# Substitutions in a minibinder against a globin

The starting design is a helical minibinder of 68 residues with no reliably predicted position on its target, a globin. All structures and binding effects here are a model's estimates, presumably reasonable, rather than measurements.

Target sequence: MAMLYDEVGGSEFFVRLVDCFYEGVVQDIVLWPLYPDHDDLAGARERLTLFLIQYWGGPTTYSDERGHPRLRQRHFPFAIGELERDRWMLHMQAAVDECATDPNIHAQLTEYMTNAAQHMINR

Starting design: SDEDKTAEELVEEMEELVDEIMAKAKKKGPKAAKKYGALPLLLVMIEDFSEKVQRKYLKKLRKIAESL

The two are predicted to dock like this:
């Protein structure tokens, strides 16, 4: 049984997917303020990319590097409500639409991201 | 108290709760397992947000675990 990682052609797919997602996020006046370090998004991009690679059957770099996690300090006191959830899903859906042309891959990714979004509200 | 926890302690407790939730959900059946299957992705996103946001998610995860 092929893993989705192999079906999409490996790591490059997820790099592109995450790049598309964050292209939307950095322009979004609702989501962008949730990110305390606007000058260094590279860490956030890398973590999400490595997580998705590992989750879908690729290399375990995400877990290997988390054995030595950096401390992260965040200073923005934001609640995440329906607006933030919807904007997150908007940009993630746009990235999936752009990157996943195969309907089966598109459906699997959409379902996974929708599931994550359903739990995003923290109030 | 959650306000006394370091960032590492907050993430560690949330990871443990997600593992607990997913294990309980799997035991309940495929509907519950599917409902909570993307919680690890949620954690990846939350780690980039503020500690105040993280503490709110910690409370939410405890409630989910208790309900299962």
């Amino acid at each position: 049984m092929a893993m989705l990682y192999d079906e999409v052609g490996g790591s490059e797919f997820f790099v592109r997917l995450v790049d598309c997602f964050y292209e939307g996020v950095v322009q979004d006046i609702v989501l962008w303020p949730l990110y305390p370090d606007h000058d260094d998004l590279a860490g956030a991009r890398e973590r999400l990319t490595l997580f998705l690679i590992q989750y879908w059957g690729g290399p375990t770099t995400y877990s290997d590097e988390r054995g030595h996690p950096r401390l992260r300090q965040r200073h923005f006191p934001f609640a995440i409500g329906e607006l933030e959830r919807d904007r997150w899903m908007l940009h993630m859906q746009a990235a999936v639409d752009e990157c996943a042309t195969d309907p089966n891959i598109h459906a699997q990714l959409t379902e996974y991201m929708t599931n994550a979004a359903q739990h995003m509200i923290n109030r | 108290s959650d306000e006394d926890k370091t960032a590492e302690e907050l993430v560690e407790e949330m990871e443990e709760l997600v593992d607990e939730i997913m294990a309980k959900a799997k035991k309940k059946g495929p509907k519950a397992a599917k409902k909570y299957g993307a919680l690890p992705l949620l954690l990846v996103m939350i780690e980039d947000f503020s500690e105040k946001v993280q503490r709110k998610y910690l409370k939410k995860l405890r409630k989910i675990a208790e309900s299962l």

Each mutant is made from and compared with the parent sequence, the best design so far. Residues belong to the binder unless marked as the target's.

(1) Given alanine 7 to threonine and arginine 55 to glutamate, the model expects greatly improved binding. The binder now takes a definite position, with Thr7 in helix 1 grazing target Arg70. Glu55 in helix 3 has no consistent partner, so the contacts explain little and neither substitution can be singled out. Both are kept.

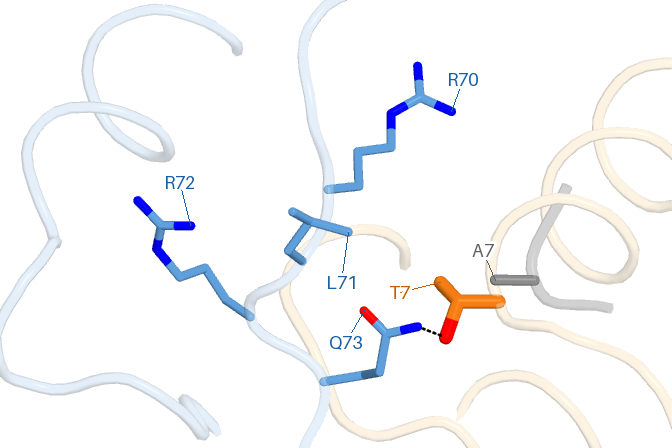
Alanine 7 to threonine, with the old side chain gray, the new one orange and target Arg70, Leu71, Arg72 and Gln73 blue. Dashes in these pictures mark polar contacts in a single prediction; the text counts only contacts that most of the models share.

(2) The mutant with proline 40 to serine and glutamate 51 to arginine shows a large loss in predicted affinity. Pro40 rests on target Phe51 and Glu51 brushes target Gln73 and Arg74, whereas the mutant cannot be placed reliably. Losing a nonpolar contact or bringing positive charge near an arginine could be responsible.

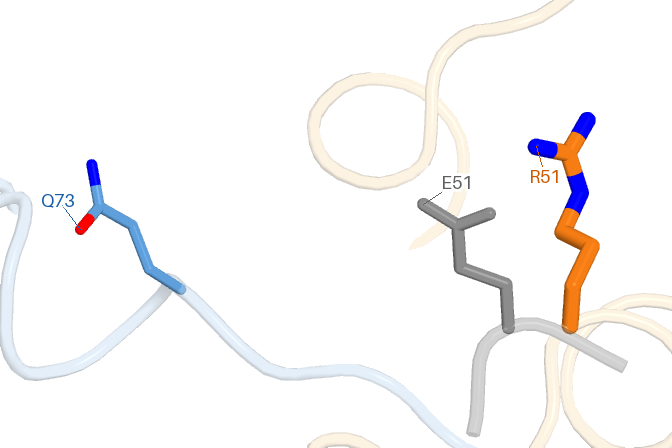
Glutamate 51 to arginine, with target Gln73.

(3) Leucine 39 to glutamine is flagged for a large predicted affinity loss. Leu39 in helix 2 lies against target His119, and with glutamine the binder has no settled position. A polar amide is apparently a poor replacement for hydrocarbon against this ring.

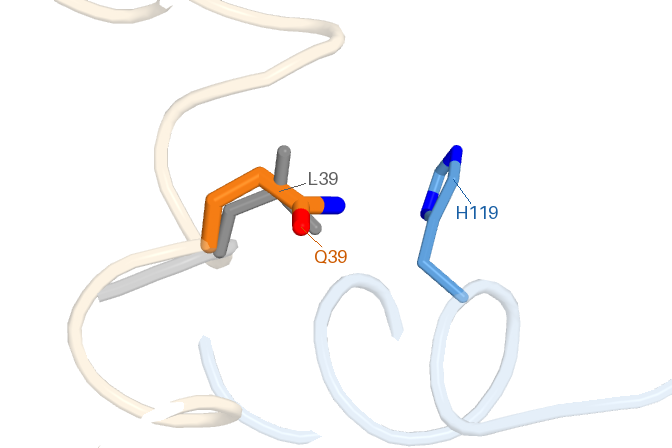
Leucine 39 to glutamine, with target His119.

(4) In the lysine 52 to serine mutant, the modelled interaction is strengthened. Lys52 in helix 3 only grazes target Phe76, while Ser52 lightly touches the target loop from Arg74 to Phe78. A short, uncharged side chain may let the helix approach more closely. Ser52 joins the parent sequence.

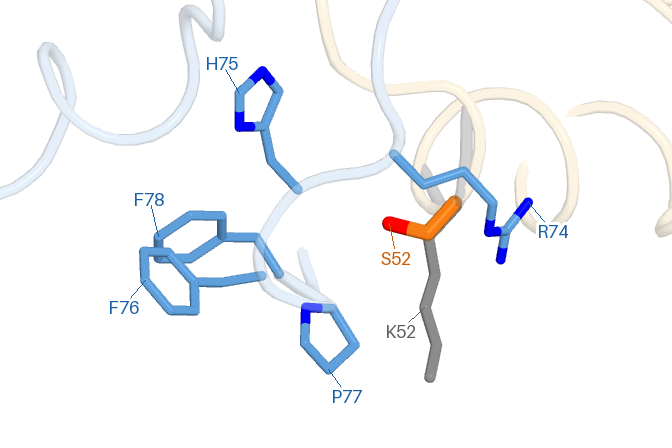
Lysine 52 to serine, with target Arg74 through Phe78.

(5) Given glutamate 51 to leucine, the model expects essentially unaltered binding. Glu51 leans on target Arg74, and Leu51 adds target Arg72 and a backbone hydrogen bond with target Gln73. Asp48, however, nears target Asp40, and repulsion may cancel the benefit. The parent sequence stays.

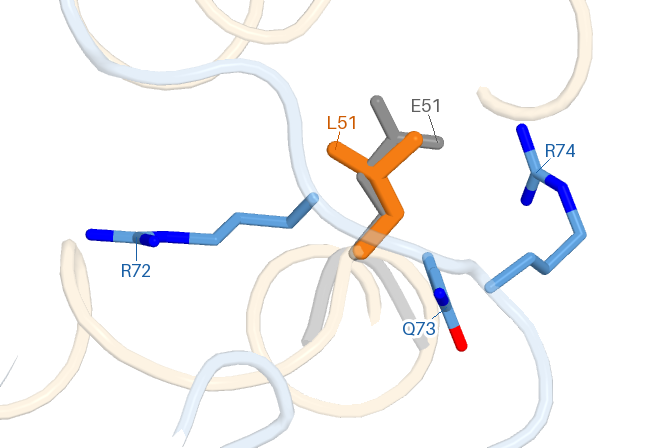
Glutamate 51 to leucine, with target Arg72, Gln73 and Arg74.

(6) Leucine 42 to alanine with phenylalanine 49 to methionine gives a computed gain in affinity. Both positions keep their partners: target His119 and Met120 for Ala42, and target Leu34, Tyr35 and Ile80 for the loop residue Met49. Leu41 now reaches target Leu52 and Met113, and Met45 reaches target Met120, though Lys34 and Val44 lose contacts. Reduced bulk may seat helix 2 better. Both substitutions are kept.

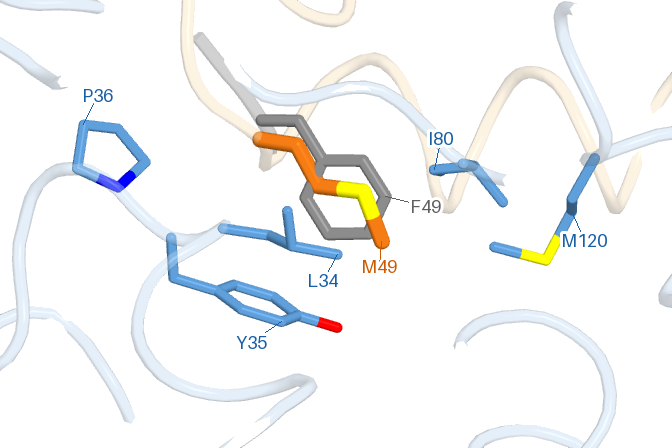
Phenylalanine 49 to methionine, with target Leu34, Tyr35 and Ile80.

(7) The model flags alanine 42 to isoleucine with valine 44 to serine for a large affinity loss. Ala42 sits against target His119 and Met120, and Val44 against target Phe51, but the mutant finds no dependable position. Crowding at 42, lost nonpolar contact at 44, or both may be the cause.

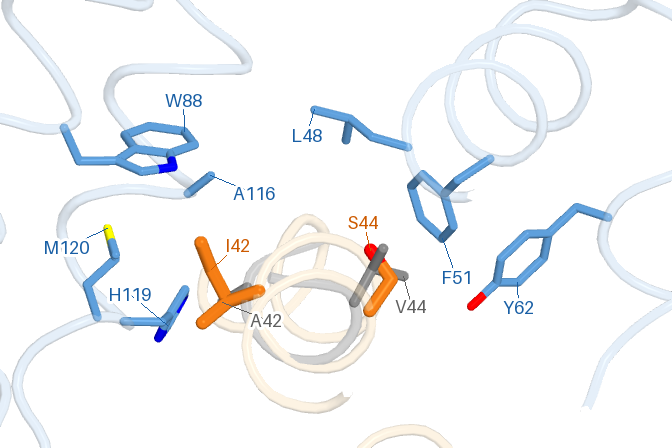
Alanine 42 to isoleucine and valine 44 to serine, with target Phe51, His119 and Met120.

(8) In the leucine 39 to phenylalanine mutant, the predicted interaction is weakened. Phe39 still meets target His119 and Val44 gains target Leu48, but Tyr36 loses its contact with that histidine. The larger ring may displace its neighbour.

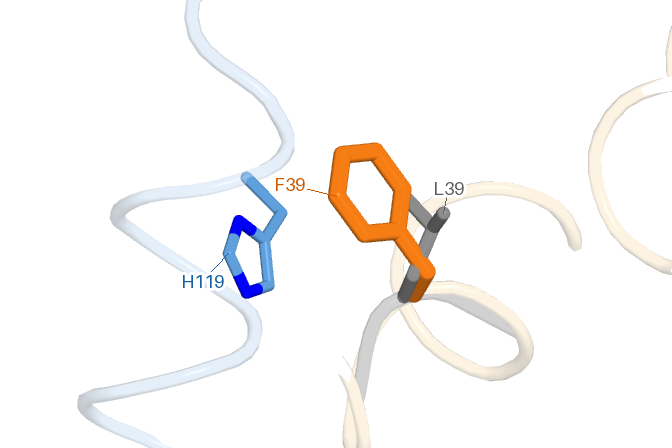
Leucine 39 to phenylalanine, with target His119.

(9) Given tyrosine 36 to tryptophan and lysine 56 to phenylalanine, the model expects sharply diminished binding. Trp36 stays on target His119. Phe56 contacts target Phe78, Ala79 and Asn122 but cannot make lysine's hydrogen bond to the target Phe78 backbone. Lys35 and Ala38 also lose backbone hydrogen bonds to target Asn115. New contacts elsewhere apparently do not compensate.

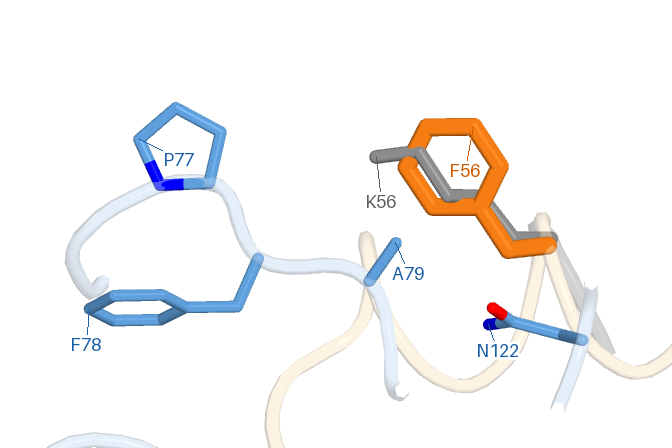
Lysine 56 to phenylalanine, with target Phe78, Ala79 and Asn122.

(10) Glycine 37 to leucine with isoleucine 46 to leucine gives a computed loss in affinity. Both helix 2 positions go from glancing to firmer contact, Leu37 with target Tyr112 and Asn115, and Leu46 with target Ile80. However, Leu41 leaves target Met113, and Ser50 loses its backbone hydrogen bond with target Leu34. The local gains may disturb the wider fit.

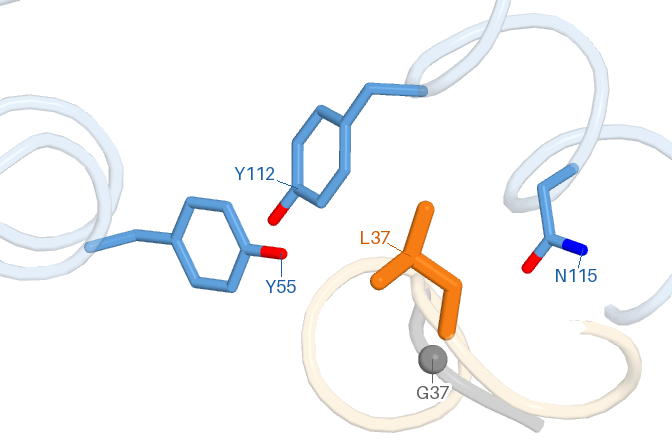
Glycine 37 to leucine, with target Tyr55, Tyr112 and Asn115.

(11) Lysine 34 to methionine with valine 53 to leucine is flagged for a large predicted affinity loss. Uncharged Met34 gives up the salt bridge to target Glu111, while Leu53 adds target Ala79 to valine's partners, target Phe78 and Ile80. Lys35 and Ala38 lose their hydrogen bonds to target Asn115, and Met49 leaves target Tyr35. Helix 2 may have lost an anchor, though neither substitution is tested alone.

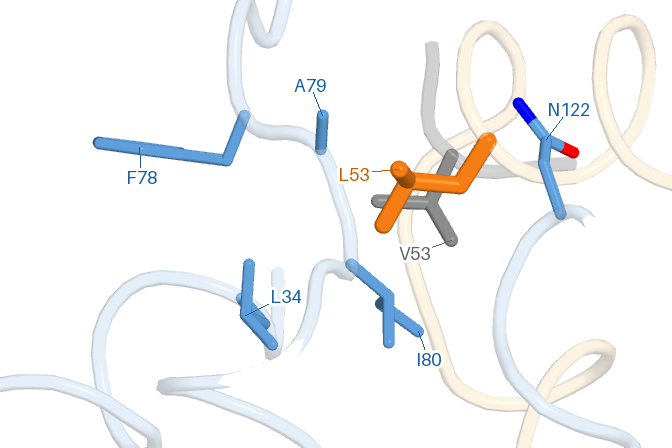
Valine 53 to leucine, with target Phe78, Ala79 and Ile80.

(12) With leucine 39 to alanine and methionine 45 to proline, the modelled interaction is greatly weakened. Leu39 covers target His119 and Met45 sits among target Phe21, Leu48, Trp88 and Met120, whereas the mutant has no clear placement. Both substitutions remove nonpolar surface, and proline probably distorts helix 2.

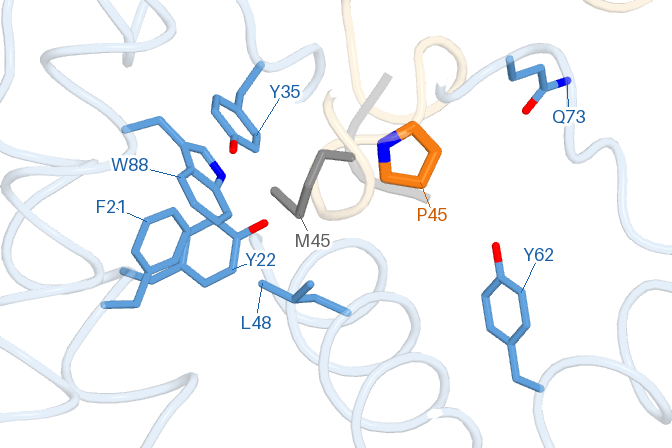
Methionine 45 to proline, with target Phe21, Leu48 and Trp88.

(13) Given lysine 35 to arginine and valine 44 to aspartate, the model expects much poorer binding. Lys35 makes backbone hydrogen bonds with target Asn115 and His119, and Val44 touches target Phe51, but the mutant cannot be positioned with confidence. Burying a charge beside that aromatic ring is a plausible cause, although Arg35 may contribute.

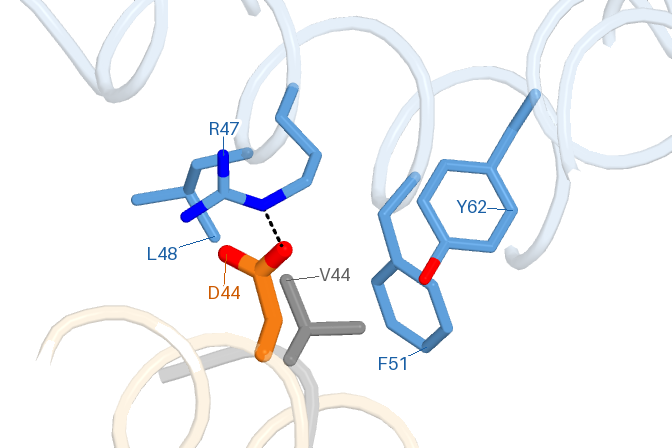
Valine 44 to aspartate, with target Arg47, Leu48, Phe51 and Tyr62.

(14) Methionine 49 to glutamate with glutamate 51 to asparagine gives a large computed loss in affinity. Position 49 trades target Leu34 and Tyr35 for target Phe78, retaining target Ile80. Asn51 loses glutamate's salt bridge to target Arg72 and finds no lasting partner. The binder shifts, and Met45 leaves target Phe21 and Leu48, perhaps because charge at 49 suits the nonpolar surface poorly.

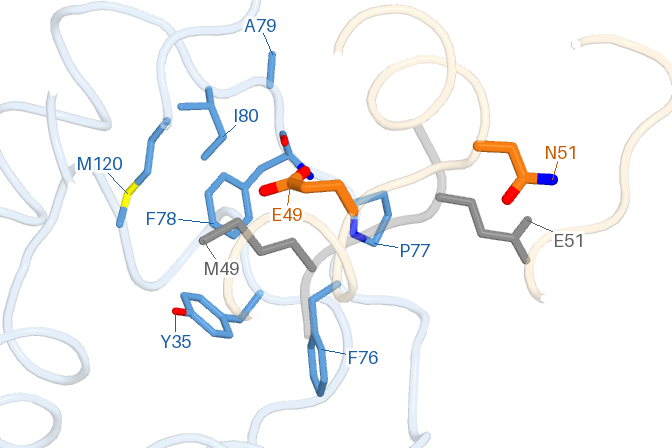
Methionine 49 to glutamate and glutamate 51 to asparagine, with target Tyr35, Phe78 and Ile80.

(15) The model flags glutamate 15 to proline with valine 44 to isoleucine for a steep affinity loss. Pro15 contacts target His68 and Arg70 in place of a salt bridge to target Arg66, and Ile44 touches target Tyr62 as well as target Phe51. The binder moves, losing hydrogen bonds to target Asn115. Proline may bend helix 1, but its effect cannot be separated from that of Ile44.

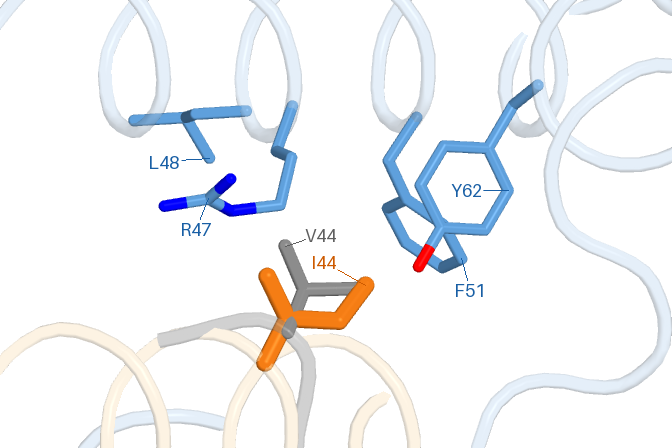
Valine 44 to isoleucine, with target Phe51 and Tyr62.

(16) In the lysine 35 to tyrosine mutant, predicted binding is roughly preserved. Tyr35 lies along target Asn115, Gln118 and His119 and keeps the backbone hydrogen bond to the histidine, but it and Ala38 lose those to target Asn115. The changes seem to balance, and the parent sequence stays.

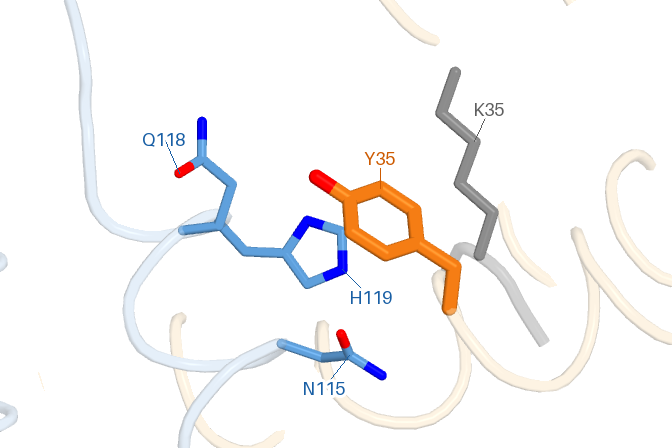
Lysine 35 to tyrosine, with target Asn115, Gln118 and His119.

(17) Given valine 44 to leucine and lysine 56 to tyrosine, the model expects diminished binding. Leu44 extends beyond target Phe51 to target Arg47, Leu48 and Tyr62. Tyr56 keeps target Ala79 and Asn122 but loses the hydrogen bond to target Phe78, and Leu41 leaves target Met113. These losses may outweigh the added packing.

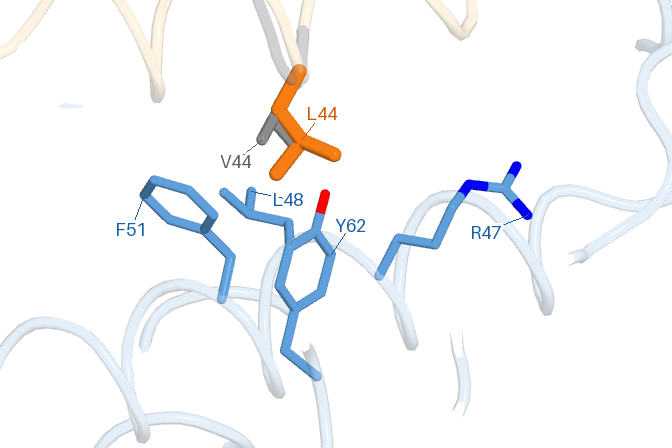
Valine 44 to leucine, with target Arg47, Leu48, Phe51 and Tyr62.

(18) Serine 50 to alanine with glutamate 51 to leucine gives a computed gain in affinity. Ala50 keeps the loop's backbone hydrogen bond with target Leu34, while Leu51 exchanges the salt bridge to target Arg72 for packing along target Arg72 and Arg74. Lys60 loses packing against target Ile121. Leu51 alone makes little difference in mutant 5, so the gain may reflect Ala50, the pairing or the changed parent sequence, and the contacts do not settle which. Both are kept.

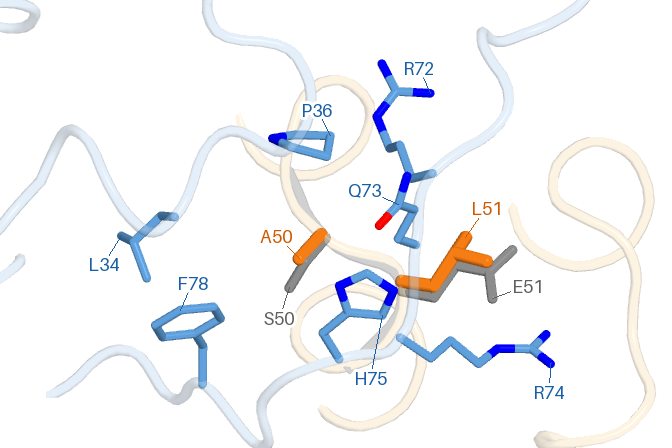
Serine 50 to alanine and glutamate 51 to leucine, with target Leu34, Arg72 and Arg74.

Mutant 18 is the best design overall, with a confidently modelled interface and far better predicted binding than the start. It carries Thr7, Ala42, Met49, Ala50, Leu51, Ser52 and Glu55.

Final sequence: SDEDKTTEELVEEMEELVDEIMAKAKKKGPKAAKKYGALPLALVMIEDMALSVQEKYLKKLRKIAESL

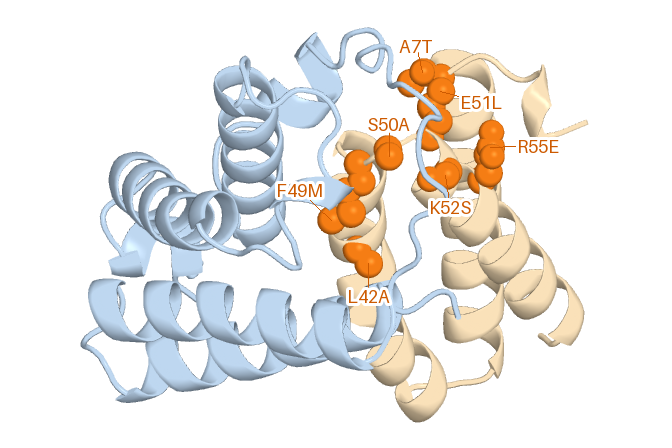
The final complex, with the target pale blue, the binder pale orange and side chains that differ from the start as orange spheres.

The predictions favor a nonpolar face on helix 2 and the following loop. Pro40, Leu41 and Val44 meet target Phe51, Met45 sits among target Phe21, Leu48, Trp88 and Met120, and Met49 covers target Leu34, Tyr35 and Ile80. Beside target His119, leucine is preferred at 39 over glutamine or phenylalanine, and a small Ala42 is favored together with flexible Met49.

Around this face, the favored design forms salt bridges from Glu15, Lys34, Asp48 and Glu55 to target Arg66, Glu111, Arg47 and Arg74, respectively. Small, polar Ser52 and long Lys56 hydrogen bond to the target backbone at Phe78, while the backbones of Lys35 and Ala38 hold target Asn115.

Although the evidence comes from paired substitutions, the predictions argue against polar or charged residues at 44 and 49, new prolines within helices, aromatic rings at 56, and added bulk that gains local contact at the expense of existing hydrogen bonds.